User: The target is a bacterial aldehyde-alcohol dehydrogenase, possibly just one domain of it: MDMPKSLCAFGGLDAVTHALEAYVSVLASEFSDGQALQALKLLKENLPASYNEGSKNPVARERVHSAATIAGIAFANAFLGVCHSMAHKLGSQFHIPHGLANALLISNVIRYNANDNPTKQTAFSQYDRPQARRRYAEIADHLGLSAPGDRTAAKIEKLLAWLESLKAELGIPKSIREAGVQEADFLAHVDKLSEDAFDDQCTGANPRYPLISELKQILLDTYYGREYSEGQTTAKTEAVAAPKAEKKAKKSA

The starting binder is a nanobody (VHH): QVQLVESGGGVVQPGRSLRLSCAASGFQIRWFYMGWYRQAPGKQRELVASIDGLGGDTYYADSVKGRFTISRDNSKNTMYLQMNSLKPEDTAVYYCAKVKDGSYYLGDAVWGQGTQVTVSS

This is the structural model for those sequences.
Amino acid sequence: MDMPKSLCAFGGLDAVTHALEAYVSVLASEFSDGQALQALKLLKENLPASYNEGSKNPVARERVHSAATIAGIAFANAFLGVCHSMAHKLGSQFHIPHGLANALLISNVIRYNANDNPTKQTAFSQYDRPQARRRYAEIADHLGLSAPGDRTAAKIEKLLAWLESLKAELGIPKSIREAGVQEADFLAHVDKLSEDAFDDQCTGANPRYPLISELKQILLDTYYGREYSEGQTTAKTEAVAAPKAEKKAKKSA
Amino acid sequence: QVQLVESGGGVVQPGRSLRLSCAASGFQIRWFYMGWYRQAPGKQRELVASIDGLGGDTYYADSVKGRFTISRDNSKNTMYLQMNSLKPEDTAVYYCAKVKDGSYYLGDAVWGQGTQVTVSS
């Protein structure tokens, strides 16, 4: 019996986010780096075929399974980051499949982490020399997404474009709103989700030390289908400023 | 609270039709592999039809292919089984289910309580 497309997509995207987060983790090592890059290469080459062809392409299916195992080895050593931290809470609160939650969040997490001069510094020495921006560009190079002469910013945008194209092919909606989470329900929980994500065990491995307000901004941007950008305050969102009933009761602004 | 509630079972004559409904709450069926199962007395529970969360691909057991149609309405969070040309061997308790899929949060199967379908000869 064929593996359902939903299980293939969510499991494969979970493996993609495992490898992405492990590669940029403050706990990353040369050992885990090789595993993360190999997993991403196998997933890029085989996940669409595994999704579309199923049991009719047993080689692609086997390679996706191997890639998920390899990504698991990488994160067992390097751990993860705030994408998984927020995905855990989003999935638990709204019963969103884990791989779907990670897929919704990963692009804004990359935009958040890809900063050589984060506005908050901590005393912990693993944050003294931010490396995520460079390491995301290395992933783009490894996956053959970049062109000669591309600057780091262009390589990261090409990585993001690949991820969004993959998500679209696998039927992933563009936002938490489009995934079916009602706005009032999301806004009622977003502060708690942000606080719990900050406390999640995965957060300590993230390449950028977060503020709870920054996690909230990522969640809000991802809810409304917006791209995270630096310096943005947690404005009351505009998509809900239209007079929808009222209120003030459930917004954070 | 995650819950599935079936309705639409009953007693019918051979050759007639029934439509089963499965209303889901606490999660969105559009993201999960959903199925209708049946269990006749003394038999093992068997998959009758299923519908995938992504793409909406369907599967039918050979014994019902061409007679039964699974469908869903994601806006109502409800799955259906249209059962045409019913035969006495279709007599069973019918269950809707979110199939066990190993996902982190809702990985275990979720079952309804079942609805009886009786096709009297």

Where does it sit?

Model: The site takes in the target's N-terminal stretch from Met1 to Phe10, the region from His88 to Leu100, and a patch around Pro173 and Ala179. The binder's CDR2 lies along the first, CDR3 mainly meets the second, and CDR1 reaches all three. Numbering is sequential along each chain and follows no antibody scheme. All structures and binding outcomes here are predicted by a model, not measured.

User: What happens with Tyr104Ser and Tyr105Phe together in CDR3?

Model: This mutant ranks about level with the parent sequence, meaning the best design so far, and is not kept. Ser104 gives up the tyrosine's contacts with target His88 and His98. Phe105, lacking a hydroxyl, loses a hydrogen bond to the His88 backbone and only grazes His98. Binder Trp31 gains contact with target Phe10, so either that compensates or the two tyrosines contribute little.

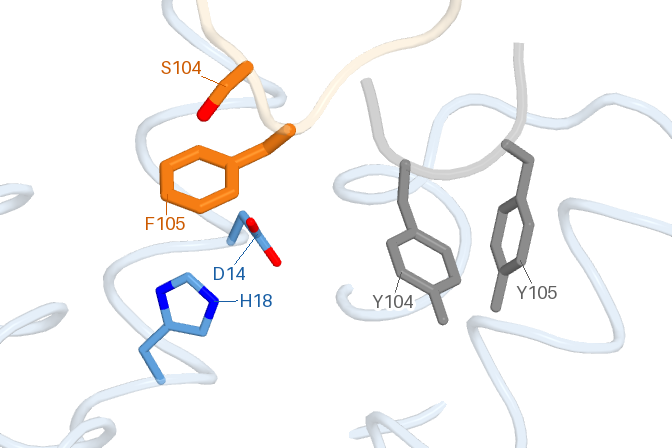
Tyr104Ser and Tyr105Phe near target Asp14 and His18, with the old binder laid onto the new pose, old side chains gray, new ones orange and target residues blue. Here and below, any dashes link polar atoms that lie close in one sampled model; the text follows the consensus of the predictions, so the two can differ.

User: And Phe32Asn in CDR1?

Model: It is essentially tied by the score, so the parent sequence stays. Phe32 rests against target Pro97, whereas asparagine finds no lasting partner. Elsewhere, binder Trp31 and Asp52 gain contacts with target Phe10 and Ser6 while CDR3 loses some of its own, and these shifts may cancel.

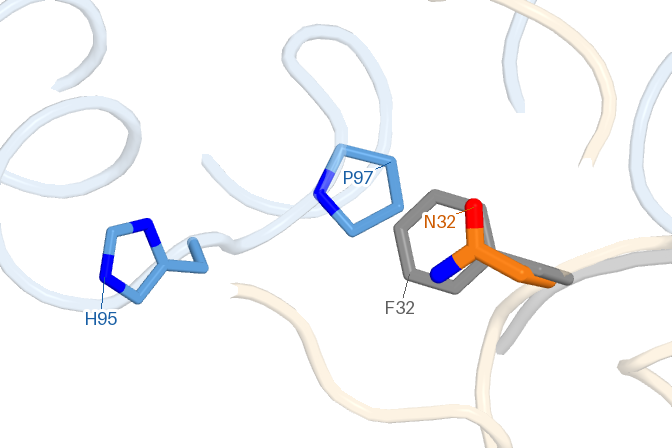
Phe32Asn beside target His95 and Pro97.

User: What about Gly55Ser in CDR2 with Tyr104Leu?

Model: The pair ranks higher and is carried forward. Ser55 reaches target Lys5, where glycine had no stable contact. Position 104 leaves the target's His88 and His98 for Pro4 and Leu7, a nonpolar surface that plausibly suits leucine. Binder Leu54 also picks up target Tyr51, and binder Asp101 moves from Leu7 to Pro97. Neither replacement can take the credit alone.

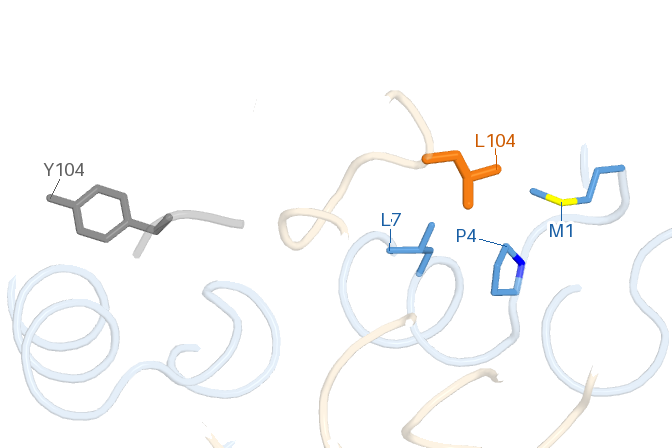
Tyr104Leu with target Met1, Pro4 and Leu7, the old binder laid onto the new pose.

User: How does Phe32Tyr do on that background?

Model: It is computed to be about neutral and is left out. The ring still lies against target Pro97, and tyrosine adds a hydrogen bond to the backbone of target His95. That bond may only repay the cost of taking the hydroxyl out of water.

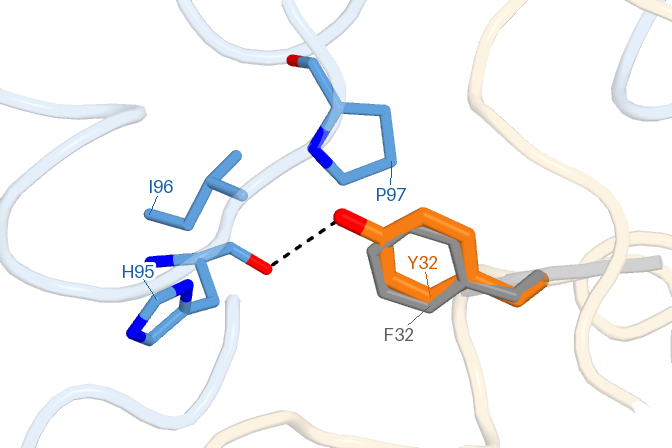
Phe32Tyr with target His95, Ile96 and Pro97.

User: What does Asp57Thr do in CDR2?

Model: The mutant is inferior by the score and is dropped. Asp57 forms a salt bridge with target Lys5, while the uncharged threonine hardly reaches it. Binder Asp52 regains a hydrogen bond to the Lys5 backbone, apparently too little to replace the charge pair.

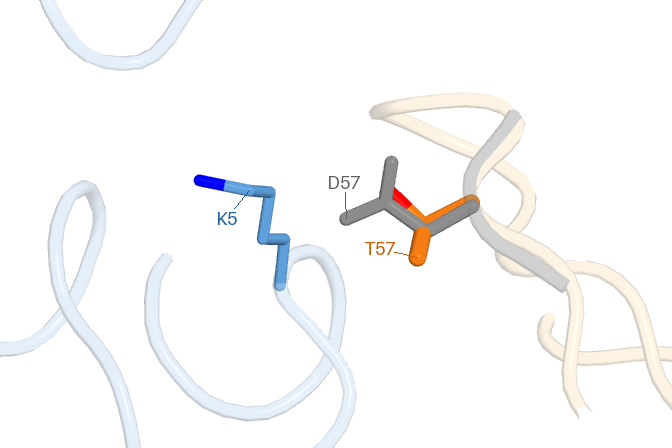
Asp57Thr next to target Lys5.

User: Suppose Phe32Asn is made again, now with Ser55 and Leu104 present?

Model: This time it is more likely to bind, by the model, and becomes the parent sequence. Asn32 again loses target Pro97 without finding another partner. Around it, binder Asp52 bonds to the target's Lys5 backbone, Leu54 meets Gly171 and Leu106 meets Pro4, while other contacts lapse, including binder Gln28's hydrogen bond to the Gly180 backbone. The smaller side chain may let this version of the binder settle differently. A replacement's effect can depend on the sequence around it.

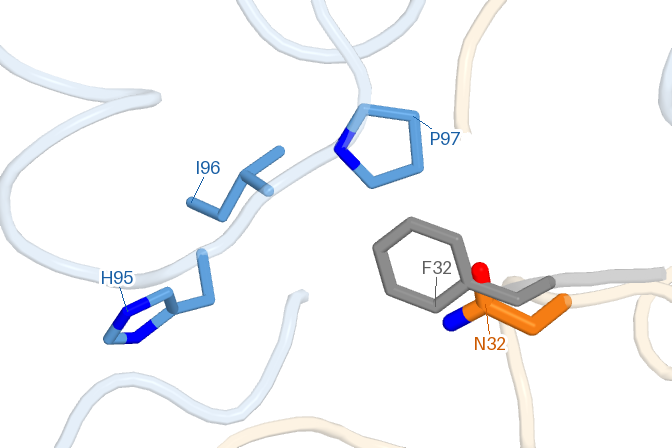
Phe32Asn with target His95, Ile96 and Pro97.

User: What about Arg30Asp in CDR1?

Model: It ranks lower, so Arg30 stays. Arginine donates a hydrogen bond to the backbone of target Glu178. Aspartate is shorter, cannot donate that bond, and may be repelled by the glutamate. Nearby, binder Gln28 also loses its bond to the backbone of target Ala179.

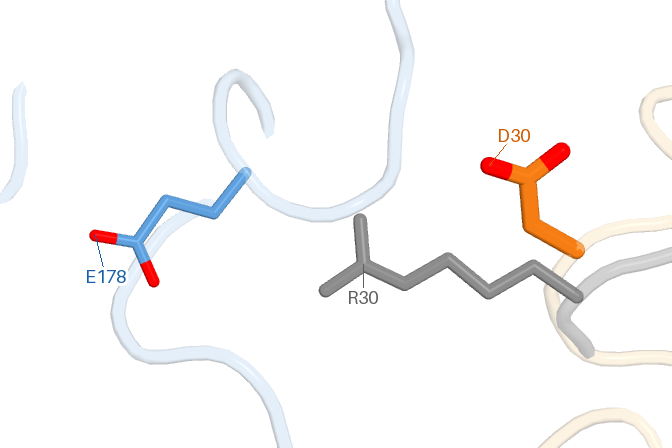
Arg30Asp near target Glu178.

User: And Tyr33Lys in CDR1 combined with Asp57Glu?

Model: That combination is computed to be highly unfavorable and is discarded. In the parent sequence, Tyr33 leans on target Pro4 and Asp57 pairs with target Lys5. The model cannot place the mutant reliably, so there are no new contacts to interpret. Losing the ring, adding positive charge near Lys5 or lengthening the acid could each contribute.

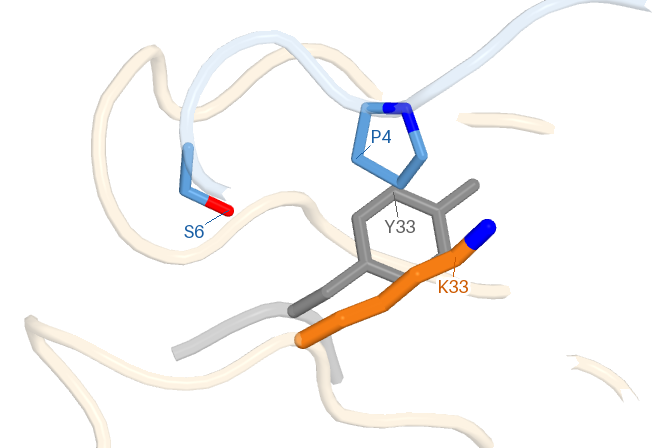
Tyr33Lys with target Pro4 and Ser6.

User: How does Asp52Tyr in CDR2 fare?

Model: It ranks far lower and is not kept. Asp52 hydrogen-bonds to the backbone of target Lys5 and Ser6, and to the Ser6 side chain. A small carboxylate is well suited to the exposed amides at the start of a helix like this one. Tyrosine probably cannot reproduce that arrangement, though the mutant has no trustworthy pose to confirm it.

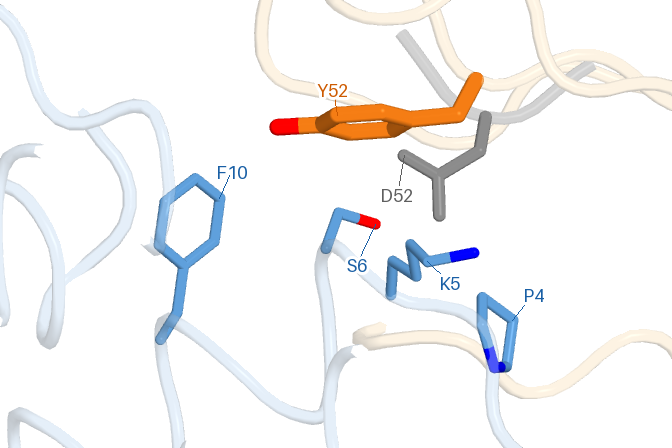
Asp52Tyr laid onto the earlier design's pose, with target Pro4, Lys5, Ser6 and Phe10.

User: What happens with Asp57Gln?

Model: By the model it is much less likely to bind, and Asp57 remains. Glutamine still touches target Lys5 but forms no salt bridge. Binder Arg30, Leu54 and Asp101 also lose their respective contacts with target Glu178, Gly171 and Pro97. Together with the threonine result, this suggests that the charge matters and that touching the lysine is not enough.

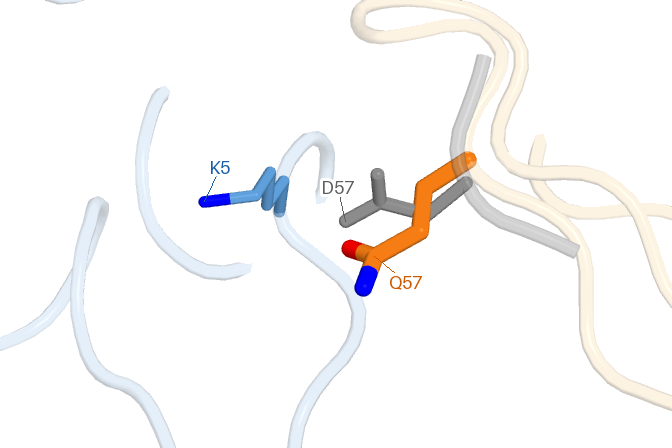
Asp57Gln beside target Lys5.

User: And Asp52Trp?

Model: This mutant is far inferior by the score and is set aside. As with tyrosine, no dependable placement emerges. The likely reading is that a bulky aromatic group neither fits against target Lys5 and Ser6 nor accepts the hydrogen bonds that aspartate does.

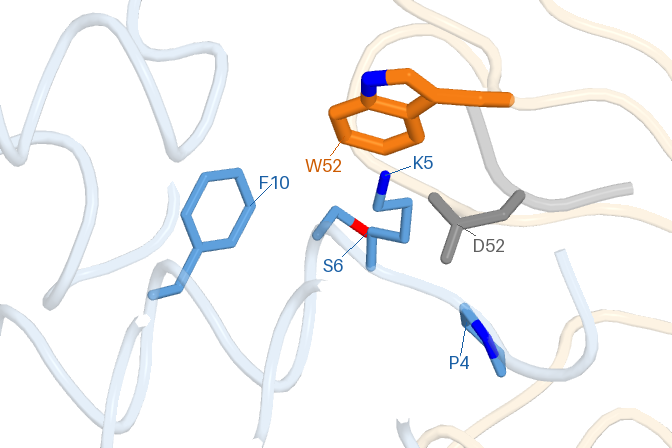
Asp52Trp with target Pro4, Lys5, Ser6 and Phe10.

User: What does Gly26Pro do in CDR1?

Model: It is superior by the score and joins the parent sequence. Glycine's backbone hydrogen-bonds to target His95, and proline instead nestles against that histidine. Its ring offers nonpolar surface and restricts the backbone, so the gain may come from packing, a stiffer loop or both.

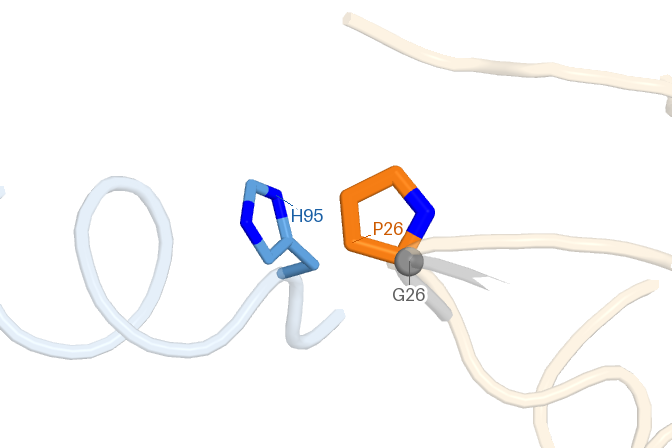
Gly26Pro next to target His95.

User: What about Trp31Ile in CDR1 with Asp101Met in CDR3?

Model: The mutant ranks far lower, and neither replacement is kept. Trp31 spans the target's Phe10, Pro97, Leu100, Pro173 and Ala179 and hydrogen-bonds to the Ala179 backbone. Asp101 touches target Pro97 and bonds to the His98 backbone. The mutant's position on the target is uncertain. Isoleucine is probably too small for the tryptophan's hydrophobic pocket, but its effect cannot be separated from that of losing Asp101.

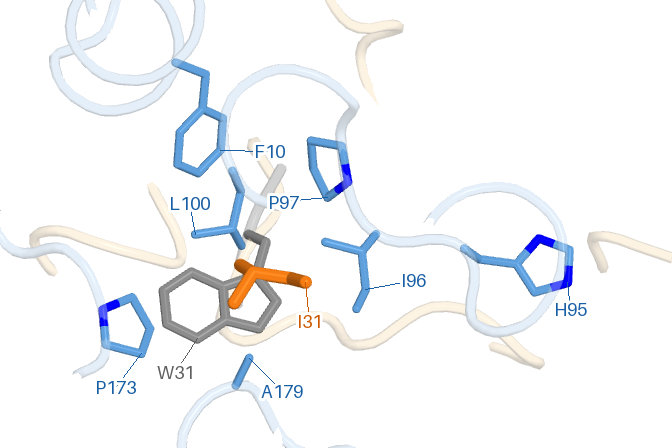
Trp31Ile among target Phe10, Pro97, Leu100, Pro173 and Ala179.

User: How do Ser55Asp and Tyr59Leu do together in CDR2?

Model: They are computed to be strongly unfavorable, leaving the parent sequence unchanged. Asp55 gains a salt bridge to target Lys5, but binder Asp57 loses its own, as though the acids compete for one lysine. Leu59 also gives up the tyrosine's contact with target Met1, and binder Leu106 loses Met1 too. Either replacement, or both, could be responsible.

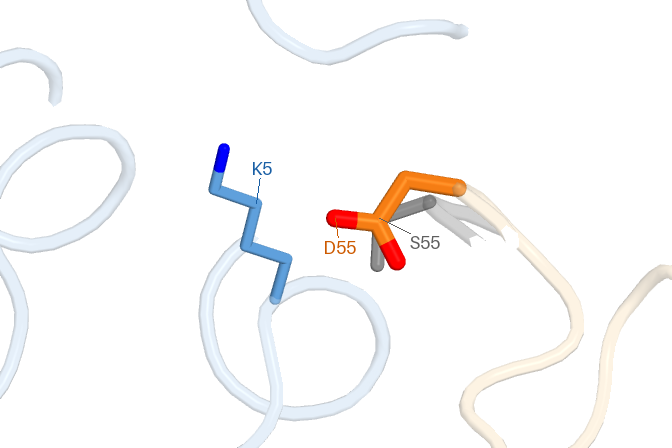
Ser55Asp beside target Lys5.

User: And Pro26Thr with Phe27Tyr in CDR1?

Model: This pair is far less likely to bind, by the model, and is dropped. Thr26 returns to a backbone hydrogen bond with target His95, and Tyr27 lies against that histidine, which phenylalanine only brushed. However, binder Gln28 and Arg30 lose their bonds to the backbone of target Ala179 and Glu178. That fits the idea of proline shaping the loop, although Tyr27 could also be displacing it.

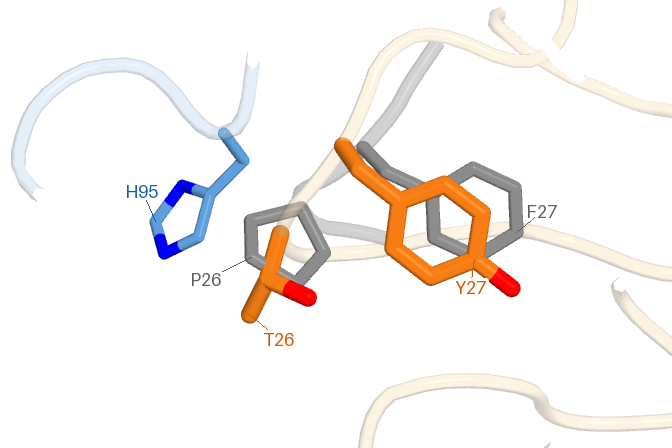
Pro26Thr and Phe27Tyr with target His95.

User: What happens with Tyr33Asn?

Model: It ranks much lower, so Tyr33 stays. The tyrosine covers target Met1 and Pro4. Asparagine keeps Pro4 and adds a hydrogen bond to target Ser6, but loses Met1. Binder Leu106 also comes away from Met1 and Pro4, and Leu54 from target Gly171. The ring seems to support a nonpolar cluster that is worth more than the new bond.

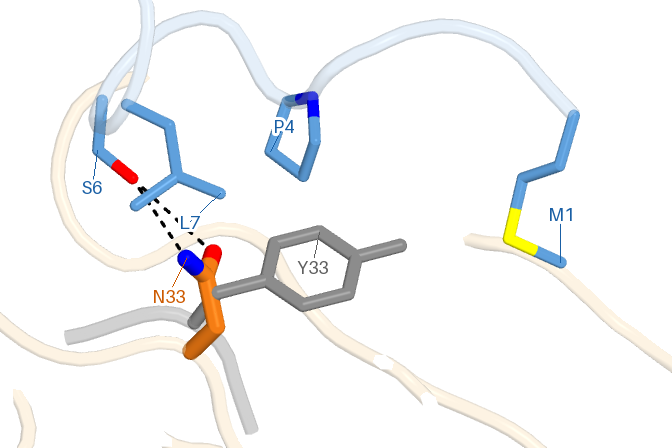
Tyr33Asn with target Met1, Pro4, Ser6 and Leu7.

User: Which design ranks highest overall?

Model: The one carrying Gly26Pro, Phe32Asn, Gly55Ser and Tyr104Leu. It is far superior to the start by the score, and its interface is predicted with confidence.

Its sequence is: QVQLVESGGGVVQPGRSLRLSCAASPFQIRWNYMGWYRQAPGKQRELVASIDGLSGDTYYADSVKGRFTISRDNSKNTMYLQMNSLKPEDTAVYYCAKVKDGSLYLGDAVWGQGTQVTVSS

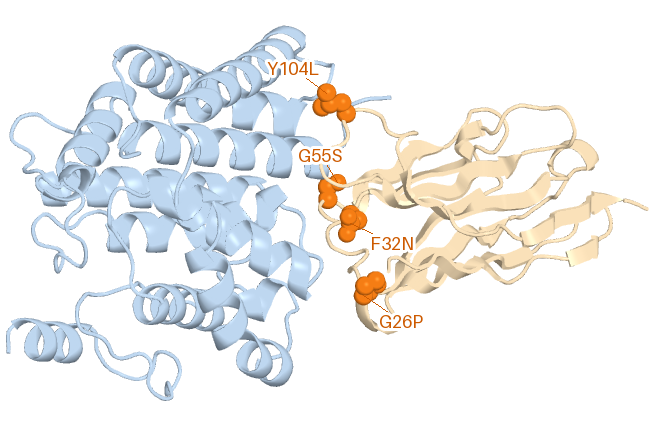
The whole final complex, with the target pale blue, the binder pale orange and the side chains that differ from the start as orange spheres.

User: So what does this target want from a binder?

Model: The predictions favor an interface carried mainly by CDR1 and CDR2. In CDR1, that means a large aromatic Trp31 in the pocket between target Phe10, Pro97 and Pro173, a rigid Pro26 against target His95, and long hydrogen-bond donors, Gln28 and Arg30, reaching the target backbone at Ala179 and Glu178. The ring of Tyr33 covers target Met1 and Pro4, helped by binder Leu106 and, at Met1, Tyr59.

In CDR2, they favor a small acidic Asp52 at the start of the target helix, nonpolar Leu54 against target Phe10, and Asp57 paired with target Lys5, with a neutral Ser55 alongside. CDR3's Asp101 adds a bond to the target's His98 backbone. Asn32 and Leu104 are retained but are not among the final steady contacts, so any benefit may be indirect.

The predictions disfavor bulky aromatics at binder position 52, uncharged residues at 57, an acid at 30 and loss of the ring at 33. Shrinking Trp31 or adding a second acid at 55 also looks risky, though each appears only alongside another replacement. In these models, a new hydrogen bond or salt bridge does not pay when established contacts are lost with it.